Designing a minibinder for endoribonuclease YbeY

The target is endoribonuclease YbeY from Acetobacteraceae: MEPPSSTGHIRKQDVAGPEDSPLSVTLVPQGQPDAPEILVRDRGWRCHVHDPEKIVWRALAACTEYGGLPGTVVLATDREVRRLNARHRGRNKPTNVLTFDPPPGYEGGDIILALETVLREARRAGRPVANHLAHLVVHGSLHLAGYDHHHPGEACEMEMLEARLLSRLGVPNPWKPHA

The starting binder is: MDELEVELMYNRLRRFVKKHSKDNEEIKEEIQKGDKEPEKLEGFEKIFKKYFPENYEEYKYYADKIIEWYKKYR

Backbone model:
């Protein structure tokens, strides 16, 4: 029996990363007092992705009409994500992305990504790492906005919205074979 | 608890204080003080008690965790 594809919608992504689009920077709200903070905690992100902060900002900008911005996006490691996952979810498994809702009365939330898992998934799917990163940021943003994929109907709605938002970034639909 | 978790908790406190600082010089001054461990948290405690009492429970939760981490790694 094949293992369930519990996070399959975040693998199998094949995207053409636009080399440089001037339009991709029109909504980069860096340096503002209430802008999301992007923390790059491992040099490996920069070795595998050109300007990872820009990729994150573009993905966040695409999501603004569906919810507020997160407070923090962390480009972390498998080790860091595994420890957070074990501590807060009781699971000793790597995962590609974790989200934390803000406490009551606070705004934003946190999106934390695991470098080595993201790299493995992008390689297995034959997709540029930058496009996989963008997808996972969109995914985490929709989670923080209240979208869910625990049930088939909810998963389908979320996947369709992700594909639409990624299309605005020039990122192909991650669920289409050979897309 | 590890360094990343502490950093996330601290960043949440900074962001909250910063977001509500536009028209409040006392808050601006606290944000501009050196970012040093216990002294910074004391400034934030004053701000939350005075200006954001409804958020004081969340502040205390984060502050206690941050202090716990500093005791381990100082």
């Amino acid at each position: 029996m094949e293992p369930p594809s519990s996070t399959g919608h975040i693998r199998k992504q094949d995207v053409a990363g636009p080399e440089d689009s001037p339009l991709s920077v029109t909504l980069v709200p860096q340096g503002q007092p209430d802008a999301p903070e992007i923390l790059v905690r491992d040099r490996g992100w920069r070795c595998h992705v050109h300007d990872p902060e820009k990729i994150v900002w573009r993905a966040l900008a695409a999501c603004t009409e569906y919810g507020g911005l997160p407070g923090t996006v962390v480009l972390a490691t498998d080790r860091e994500v595994r420890r957070l996952n074990a501590r807060h979810r009781g699971r000793n498994k790597p995962t590609n992305v974790l989200t934390f809702d803000p406490p009551p009365g606070y705004e934003g939330g946190d999106i934390i990504l695991a470098l080595e898992t993201v790299l493995r998934e992008a390689r297995r799917a034959g997709r540029p790492v930058a496009n996989h990163l963008a997808h996972l940021v969109v995914h985490g943003s929709l989670h923080l906005a209240g979208y869910d994929h625990h049930h088939p109907g909810e998963a389908c709605e979320m996947e369709m919205l992700e594909a639409r938002l990624l299309s605005r970034l020039g990122v192909p639909n991650p669920w289409k074979p050979h897309a | 608890m590890d360094e990343l978790e502490v950093e996330l908790m601290y960043n949440r406190l900074r962001r909250f204080v910063k977001k509500h600082s536009k028209d409040n010089e006392e808050i601006k001054e606290e944000i501009q003080k050196g970012d040093k461990e216990p002294e910074k948290l004391e400034g934030f405690e004053k701000i939350f008690k005075k200006y954001f009492p409804e958020n004081y429970e969340e502040y205390k939760y984060y502050a206690d965790k941050i202090i716990e981490w500093y005791k381990k790694y100082r």

All structures and outcomes here are computed, with no binding measurements behind them.

1. What does Tyr62→Met do in the binder's fourth helix, where the tyrosine rests against target Pro103? It is predicted to stabilize the complex and becomes the working design. Methionine reaches both Pro103 and target Tyr106, while binder Phe48 meets Tyr106 and binder Asn55 gains hydrogen bonds to target Gly105 and Tyr106. The flexible side chain may let its neighbours settle around this loop.

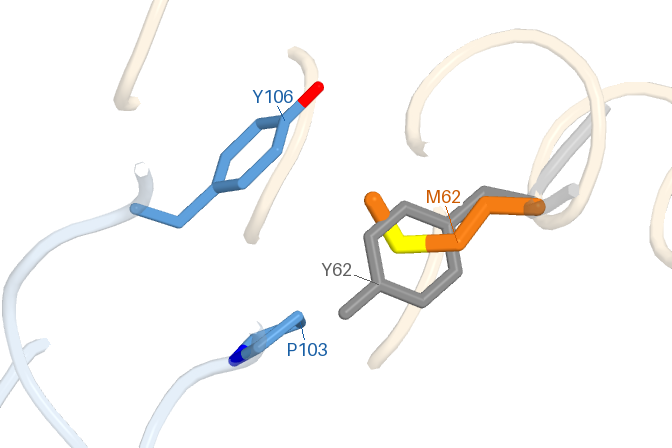
Tyr62→Met beside target Pro103 and Tyr106, with the old binder laid onto the new pose (old side chain gray, new orange, target blue). The close-ups each come from a single predicted structure, whose polar contacts are dashed; the discussion ignores those that don't recur across predictions.

2. Binder Arg15, in the first helix, touches target Gly71 and hydrogen-bonds to the backbone of target Asp34 and Ala35. How does Arg15→Lys compare? It ranks about the same, so arginine stays. Lysine keeps the Ala35 and Gly71 contacts, and binder Arg12 reaches target Tyr106. The Asp34 bond appears dispensable.

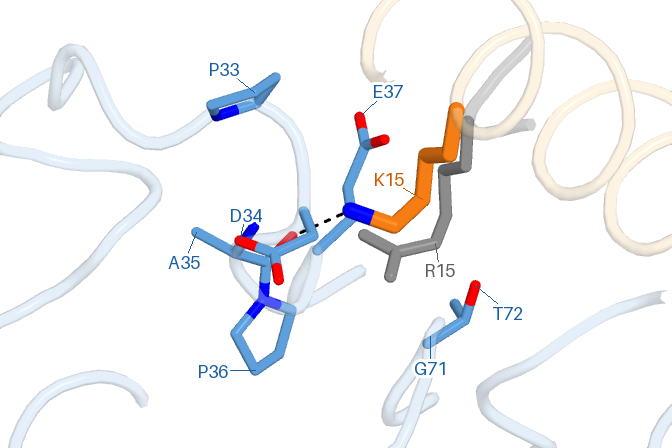
Arg15→Lys with target Asp34, Ala35 and Gly71.

3. What follows from Glu3→Asp + Leu8→Tyr + Phe48→Tyr, whose original residues respectively graze target Arg41, lie against target Thr72 and Asp110, and contact target Tyr106? The predicted loss is large, and the variant is dropped. No reliable binding arrangement emerges. Tyrosine may crowd position 8, but no replacement is isolated.

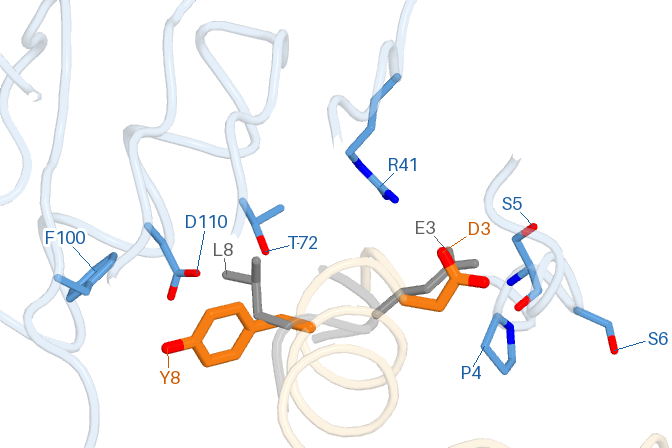
Leu8→Tyr and Glu3→Asp overlaid on the earlier pose, near target Arg41, Thr72, Phe100 and Asp110.

4. Does Met1→Leu matter at the binder's tip, which only brushes target Arg87? The ranking is essentially unchanged, and methionine remains. Leucine is equally peripheral, although binder Asp2 gains a salt bridge to Arg87.

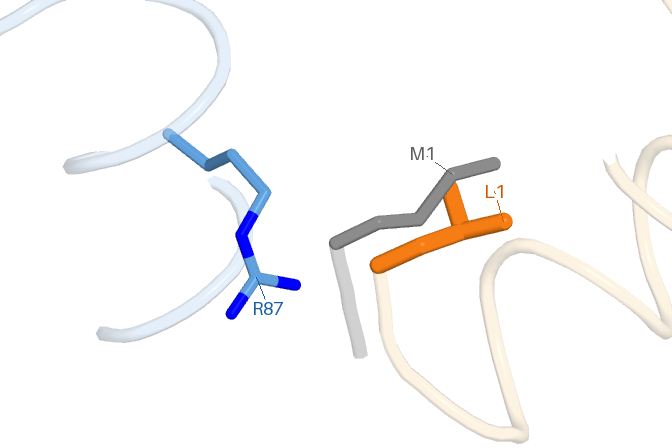
Met1→Leu beside target Arg87.

5. Binder Asp2 makes glancing contact with target Arg83 and Arg87, while binder Lys36 has no lasting partner on the target. How does Asp2→Glu + Lys36→Asn fare? It outperforms in silico and is carried forward. Glu2 lies against Arg83 and forms a salt bridge, while Asn36 stays out of contact. The binder's Lys19 and Met62 lose touch with target Glu107 and Pro103, respectively. Glutamate's longer reach plausibly helps, though it is not tested alone.

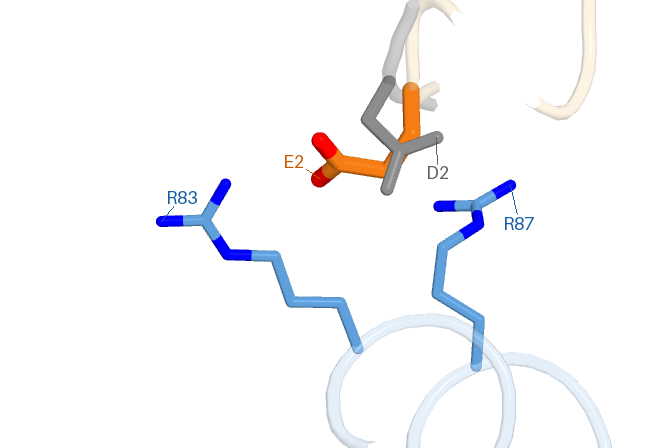
Asp2→Glu with target Arg83 and Arg87.

6. What about Lys22→Glu, a charge reversal in a binder loop touching target Pro33? The prediction hardly moves, so lysine is retained. Glutamate touches the same proline, a contact that probably depends little on charge.

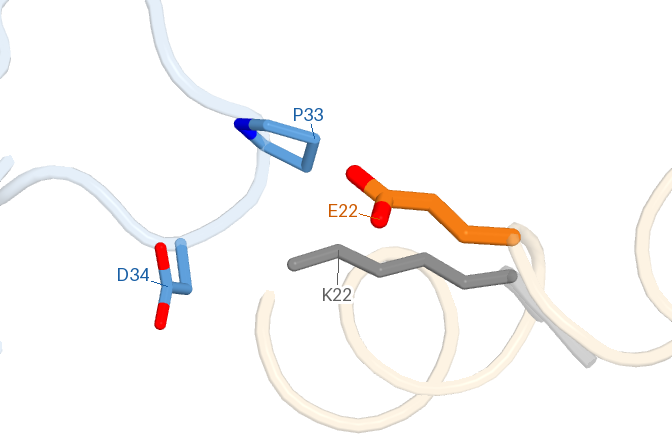
Lys22→Glu near target Pro33 and Asp34.

7. Binder Glu5 contacts target Leu84, forms a salt bridge with target Arg87 and hydrogen-bonds to target His88; binder Glu58 touches target Pro103 and Tyr106. What does Glu5→Met + Glu58→Asp bring? It is predicted to bind worse and is set aside. Met5 meets Leu84 and target Phe100 but loses both polar links. Asp58 keeps only Tyr106, and binder Asn55 loses its bond to target Gly105. Either replacement could be responsible.

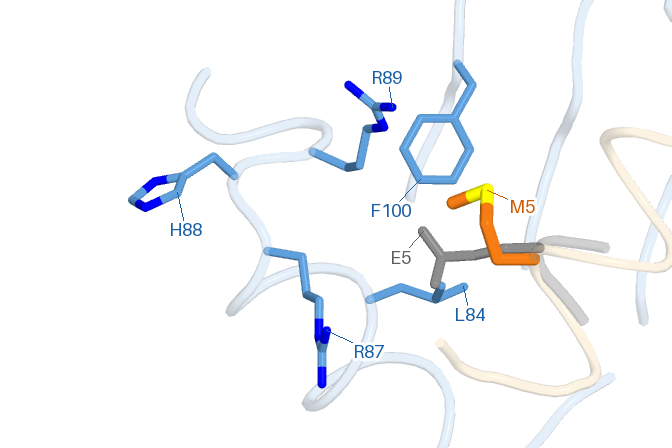
Glu5→Met among target Leu84, Arg87, His88 and Phe100.

8. How does Leu8→Arg + Phe16→Tyr + Asn55→Phe rank, given that Leu8 sits against target Thr72 and Asp110, Phe16 against target Tyr106, and Asn55 bonds to target Gly105 and Tyr106? It ranks far worse and is discarded. The binder cannot be placed with confidence. Burying a charge at position 8 or removing the asparagine's amide might contribute, but the effects cannot be separated.

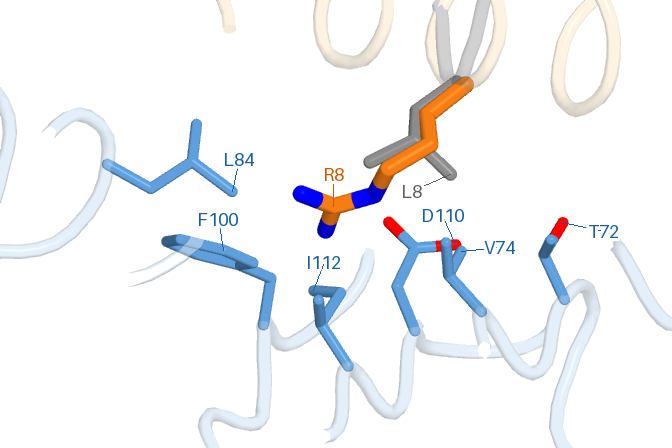
Leu8→Arg overlaid on the earlier pose, among target Thr72, Val74, Leu84, Phe100, Asp110 and Ile112.

9. Binder Met62 now touches only target Tyr106. What happens with Met62→Phe? The variant underperforms in silico, so methionine stays. Phenylalanine contacts target Pro103 instead, and hydrogen bonds from binder Asn55 and Tyr59 to the Gly105–Tyr106 stretch disappear. In this setting, the rigid ring may disturb how that loop sits.

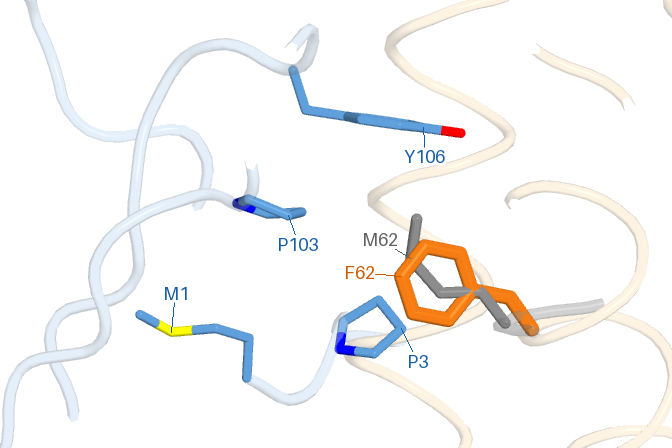
Met62→Phe with target Pro103 and Tyr106.

10. What is the effect of Asn11→Leu, where the first-helix asparagine hydrogen-bonds to target Thr72? The result is a predicted gain and a new working design. Leucine lies against target Glu37 and Leu39, while binder Arg15 moves its hydrogen bonds from target Asp34 and Ala35 to target Gly71 and Thr72. Nonpolar contact with the strand probably helps, with Thr72 still finding a partner.

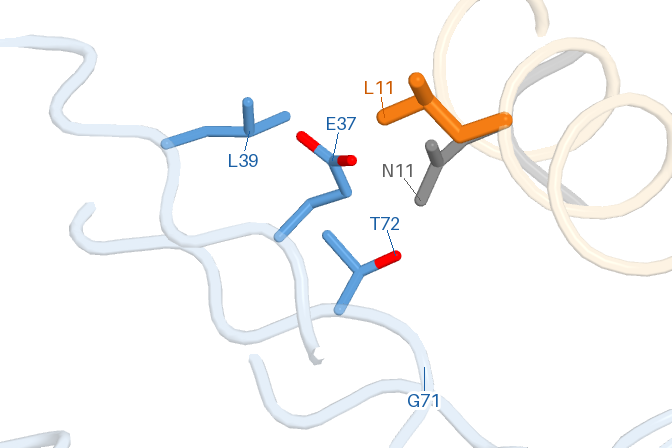
Asn11→Leu with target Glu37, Leu39, Gly71 and Thr72.

11. Binder Asn55 bonds to target Gly105 and Tyr106, binder Met62 touches Tyr106, and binder Tyr70 makes no persistent target contact. Where does Asn55→His + Met62→Tyr + Tyr70→Ala lead? It is predicted to destabilize the complex greatly and is not kept. The binder sits differently: His55 only skims Gly105, Tyr62 meets target Pro103, and binder Phe48 and Tyr59 let go of Tyr106. Losing Asn55 is one plausible cause, though Ala70 could also affect the binder's fold.

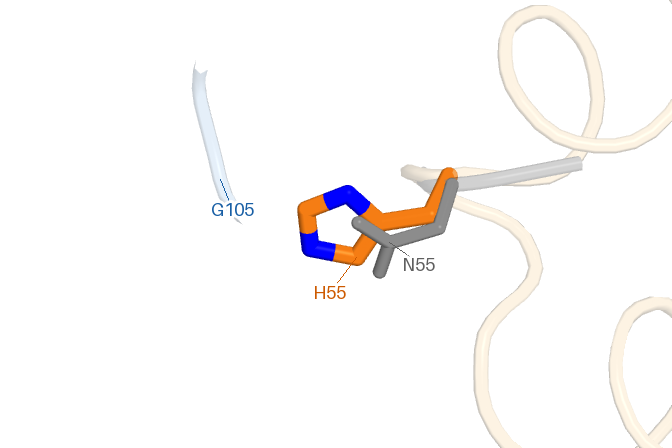
Asn55→His near target Gly105, with the old binder laid onto the new pose.

12. What comes of Leu4→Trp + Leu8→Gln + Arg14→His, at first-helix positions that respectively touch target Arg41 and Val74, touch target Thr72 and Asp110, and pair with target Glu37? The variant is predicted to bind much worse and is abandoned. No dependable complex is modelled. Added bulk, added polarity and the loss of a positive charge could each play a part.

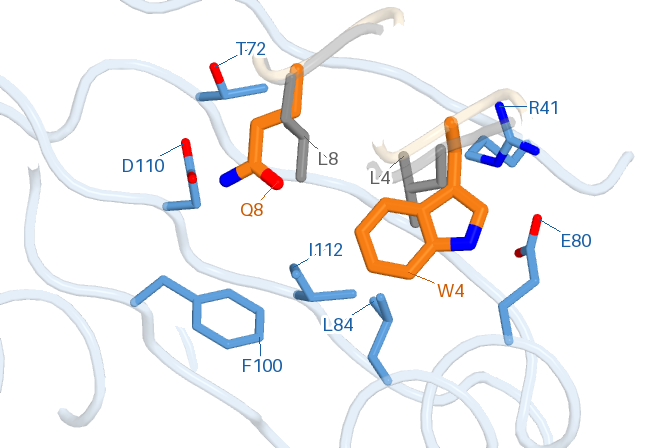
Leu8→Gln and Leu4→Trp overlaid on the earlier pose, near target Arg41, Thr72, Leu84 and Asp110.

13. Does Pro38→Ile + Lys46→Glu, at two third-helix positions without regular target contact, change anything? It ranks level with the working design, which stands. Neither new side chain engages the target.

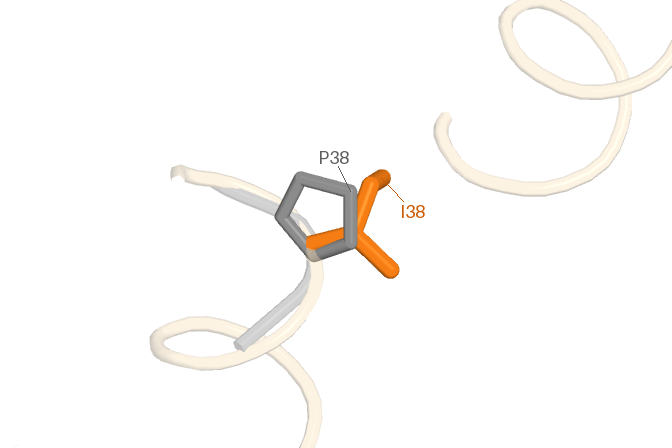
Pro38→Ile, with no target residue near enough to draw.

14. Binder Glu5 lies along target Leu84 and Arg87, with polar links to Arg87 and target His88. How does Glu5→Asp perform? It ranks worse, so glutamate stays. Aspartate preserves the salt bridge and hydrogen bond but no longer nestles against Leu84 and Arg87. Length therefore seems to matter even when charge is preserved.

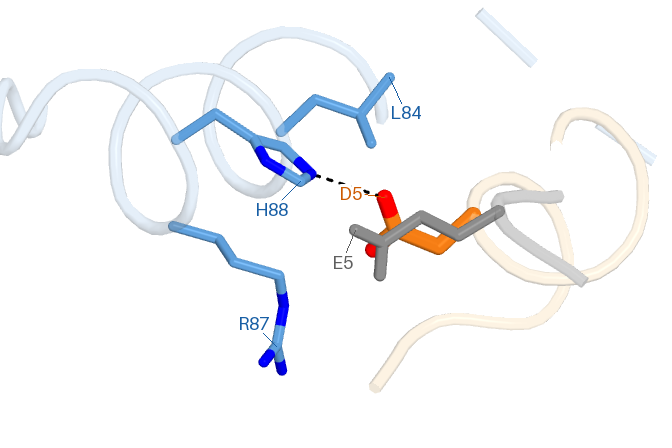
Glu5→Asp with target Leu84, Arg87 and His88.

15. Binder Tyr10 has no stable target contact, binder Glu58 touches target Pro103 and Tyr106, and binder Met62 touches Tyr106. What does Tyr10→Phe + Glu58→Ile + Met62→Tyr do? It is predicted to bind better, and all three replacements are adopted. Ile58 spans Pro103, Tyr106 and target Pro104, Tyr62 returns to Pro103, and Phe10 stays uninvolved. Binder Tyr59 loses its bond to Tyr106, but Asn55 keeps its bonds. Isoleucine may suit these rings better than glutamate, although credit cannot be assigned to it alone.

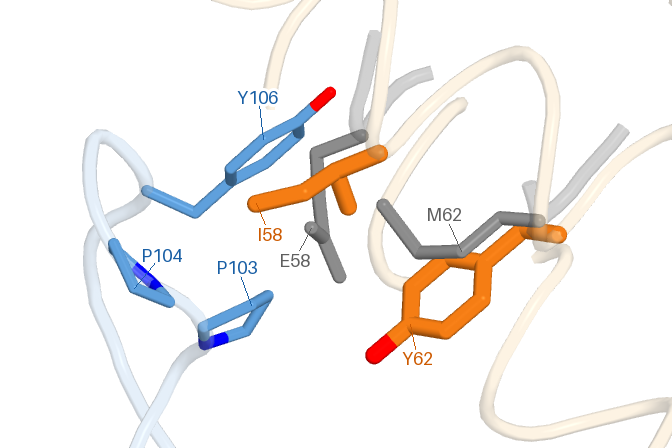
Glu58→Ile and Met62→Tyr against target Pro103, Pro104 and Tyr106.

16. How does Leu8→Met fare, where leucine sits against target Thr72 and Asp110? It gives a predicted loss, and leucine remains. Methionine keeps Asp110 but trades Thr72 for target Phe100 and Ile112. Binder Leu4 loses target Leu84, and binder Asn55 its bond to target Gly105. Leucine's compact, branched shape may seat the helix better.

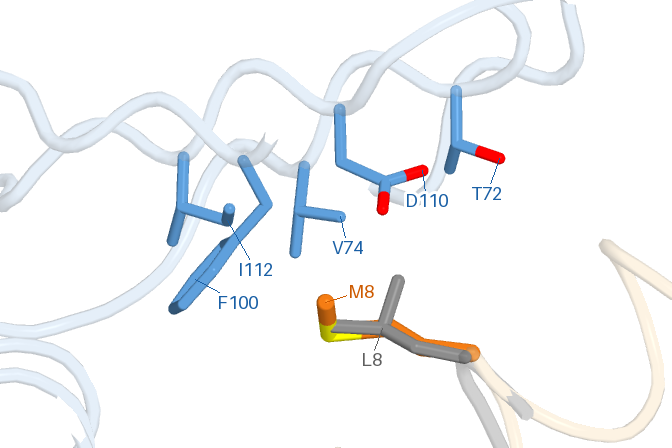
Leu8→Met among target Thr72, Val74, Phe100, Asp110 and Ile112.

17. Binder Arg14 forms a salt bridge with target Glu37. What happens with Arg14→Glu? The variant underperforms by a wide margin in silico and is rejected. Glu14 holds no target contact, and binder Leu4, Glu5 and Leu8 each lose one. Repulsion from Glu37 probably compounds the missing salt bridge.

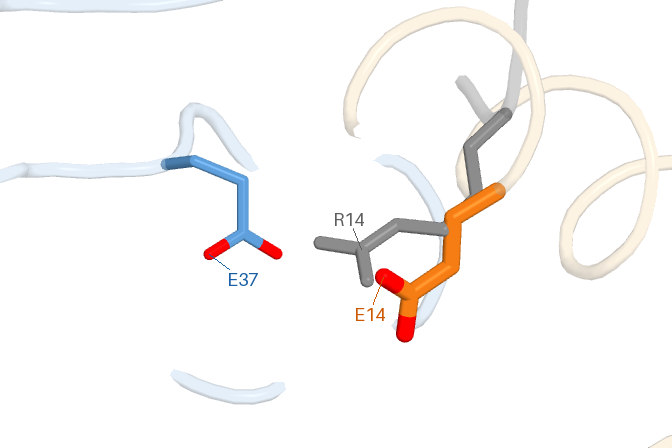
Arg14→Glu near target Glu37.

The best design is variant 15, which ranks far better than the start and has a confidently predicted interface: MEELEVELMFLRLRRFVKKHSKDNEEIKEEIQKGDNEPEKLEGFEKIFKKYFPENYEIYKYYADKIIEWYKKYR

It carries Asp2→Glu + Tyr10→Phe + Asn11→Leu + Lys36→Asn + Glu58→Ile, with position 62 back to tyrosine.

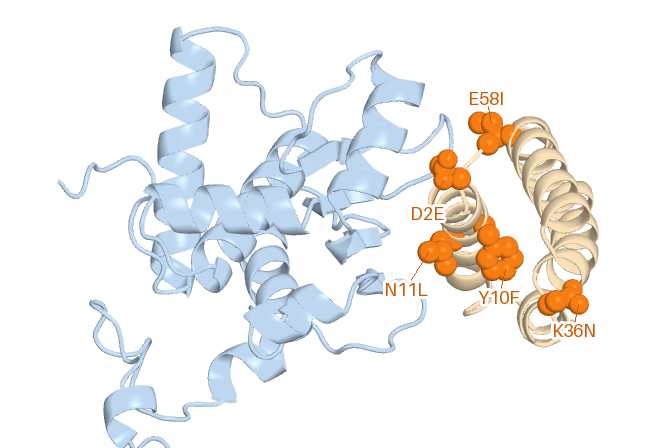
The final complex, with the target pale blue, the binder pale orange and side chains differing from the start as orange spheres.

The predictions favor a first helix with Leu4 and Leu8 against the target's strands, surrounded by complementary charges. Binder Glu2, Glu5 and Glu7 pair with target Arg83, Arg87 and Arg41, while binder Arg12 and Arg14 pair with target Asp110 and Glu37. Leucine is preferred to asparagine at binder position 11, although its contacts do not persist in the final model.

At the target's Pro103–Tyr106 loop, the favored binder offers nonpolar Phe16, Phe48 and Ile58, plus Asn55 for hydrogen bonds. Whether methionine or tyrosine suits position 62 may depend on its neighbours.

The predictions argue against an acid at binder position 14, a shorter acid at 5 and phenylalanine in place of Met62. Every variant replacing Leu8 or Asn55 also ranks worse, though only Leu8→Met is tested alone.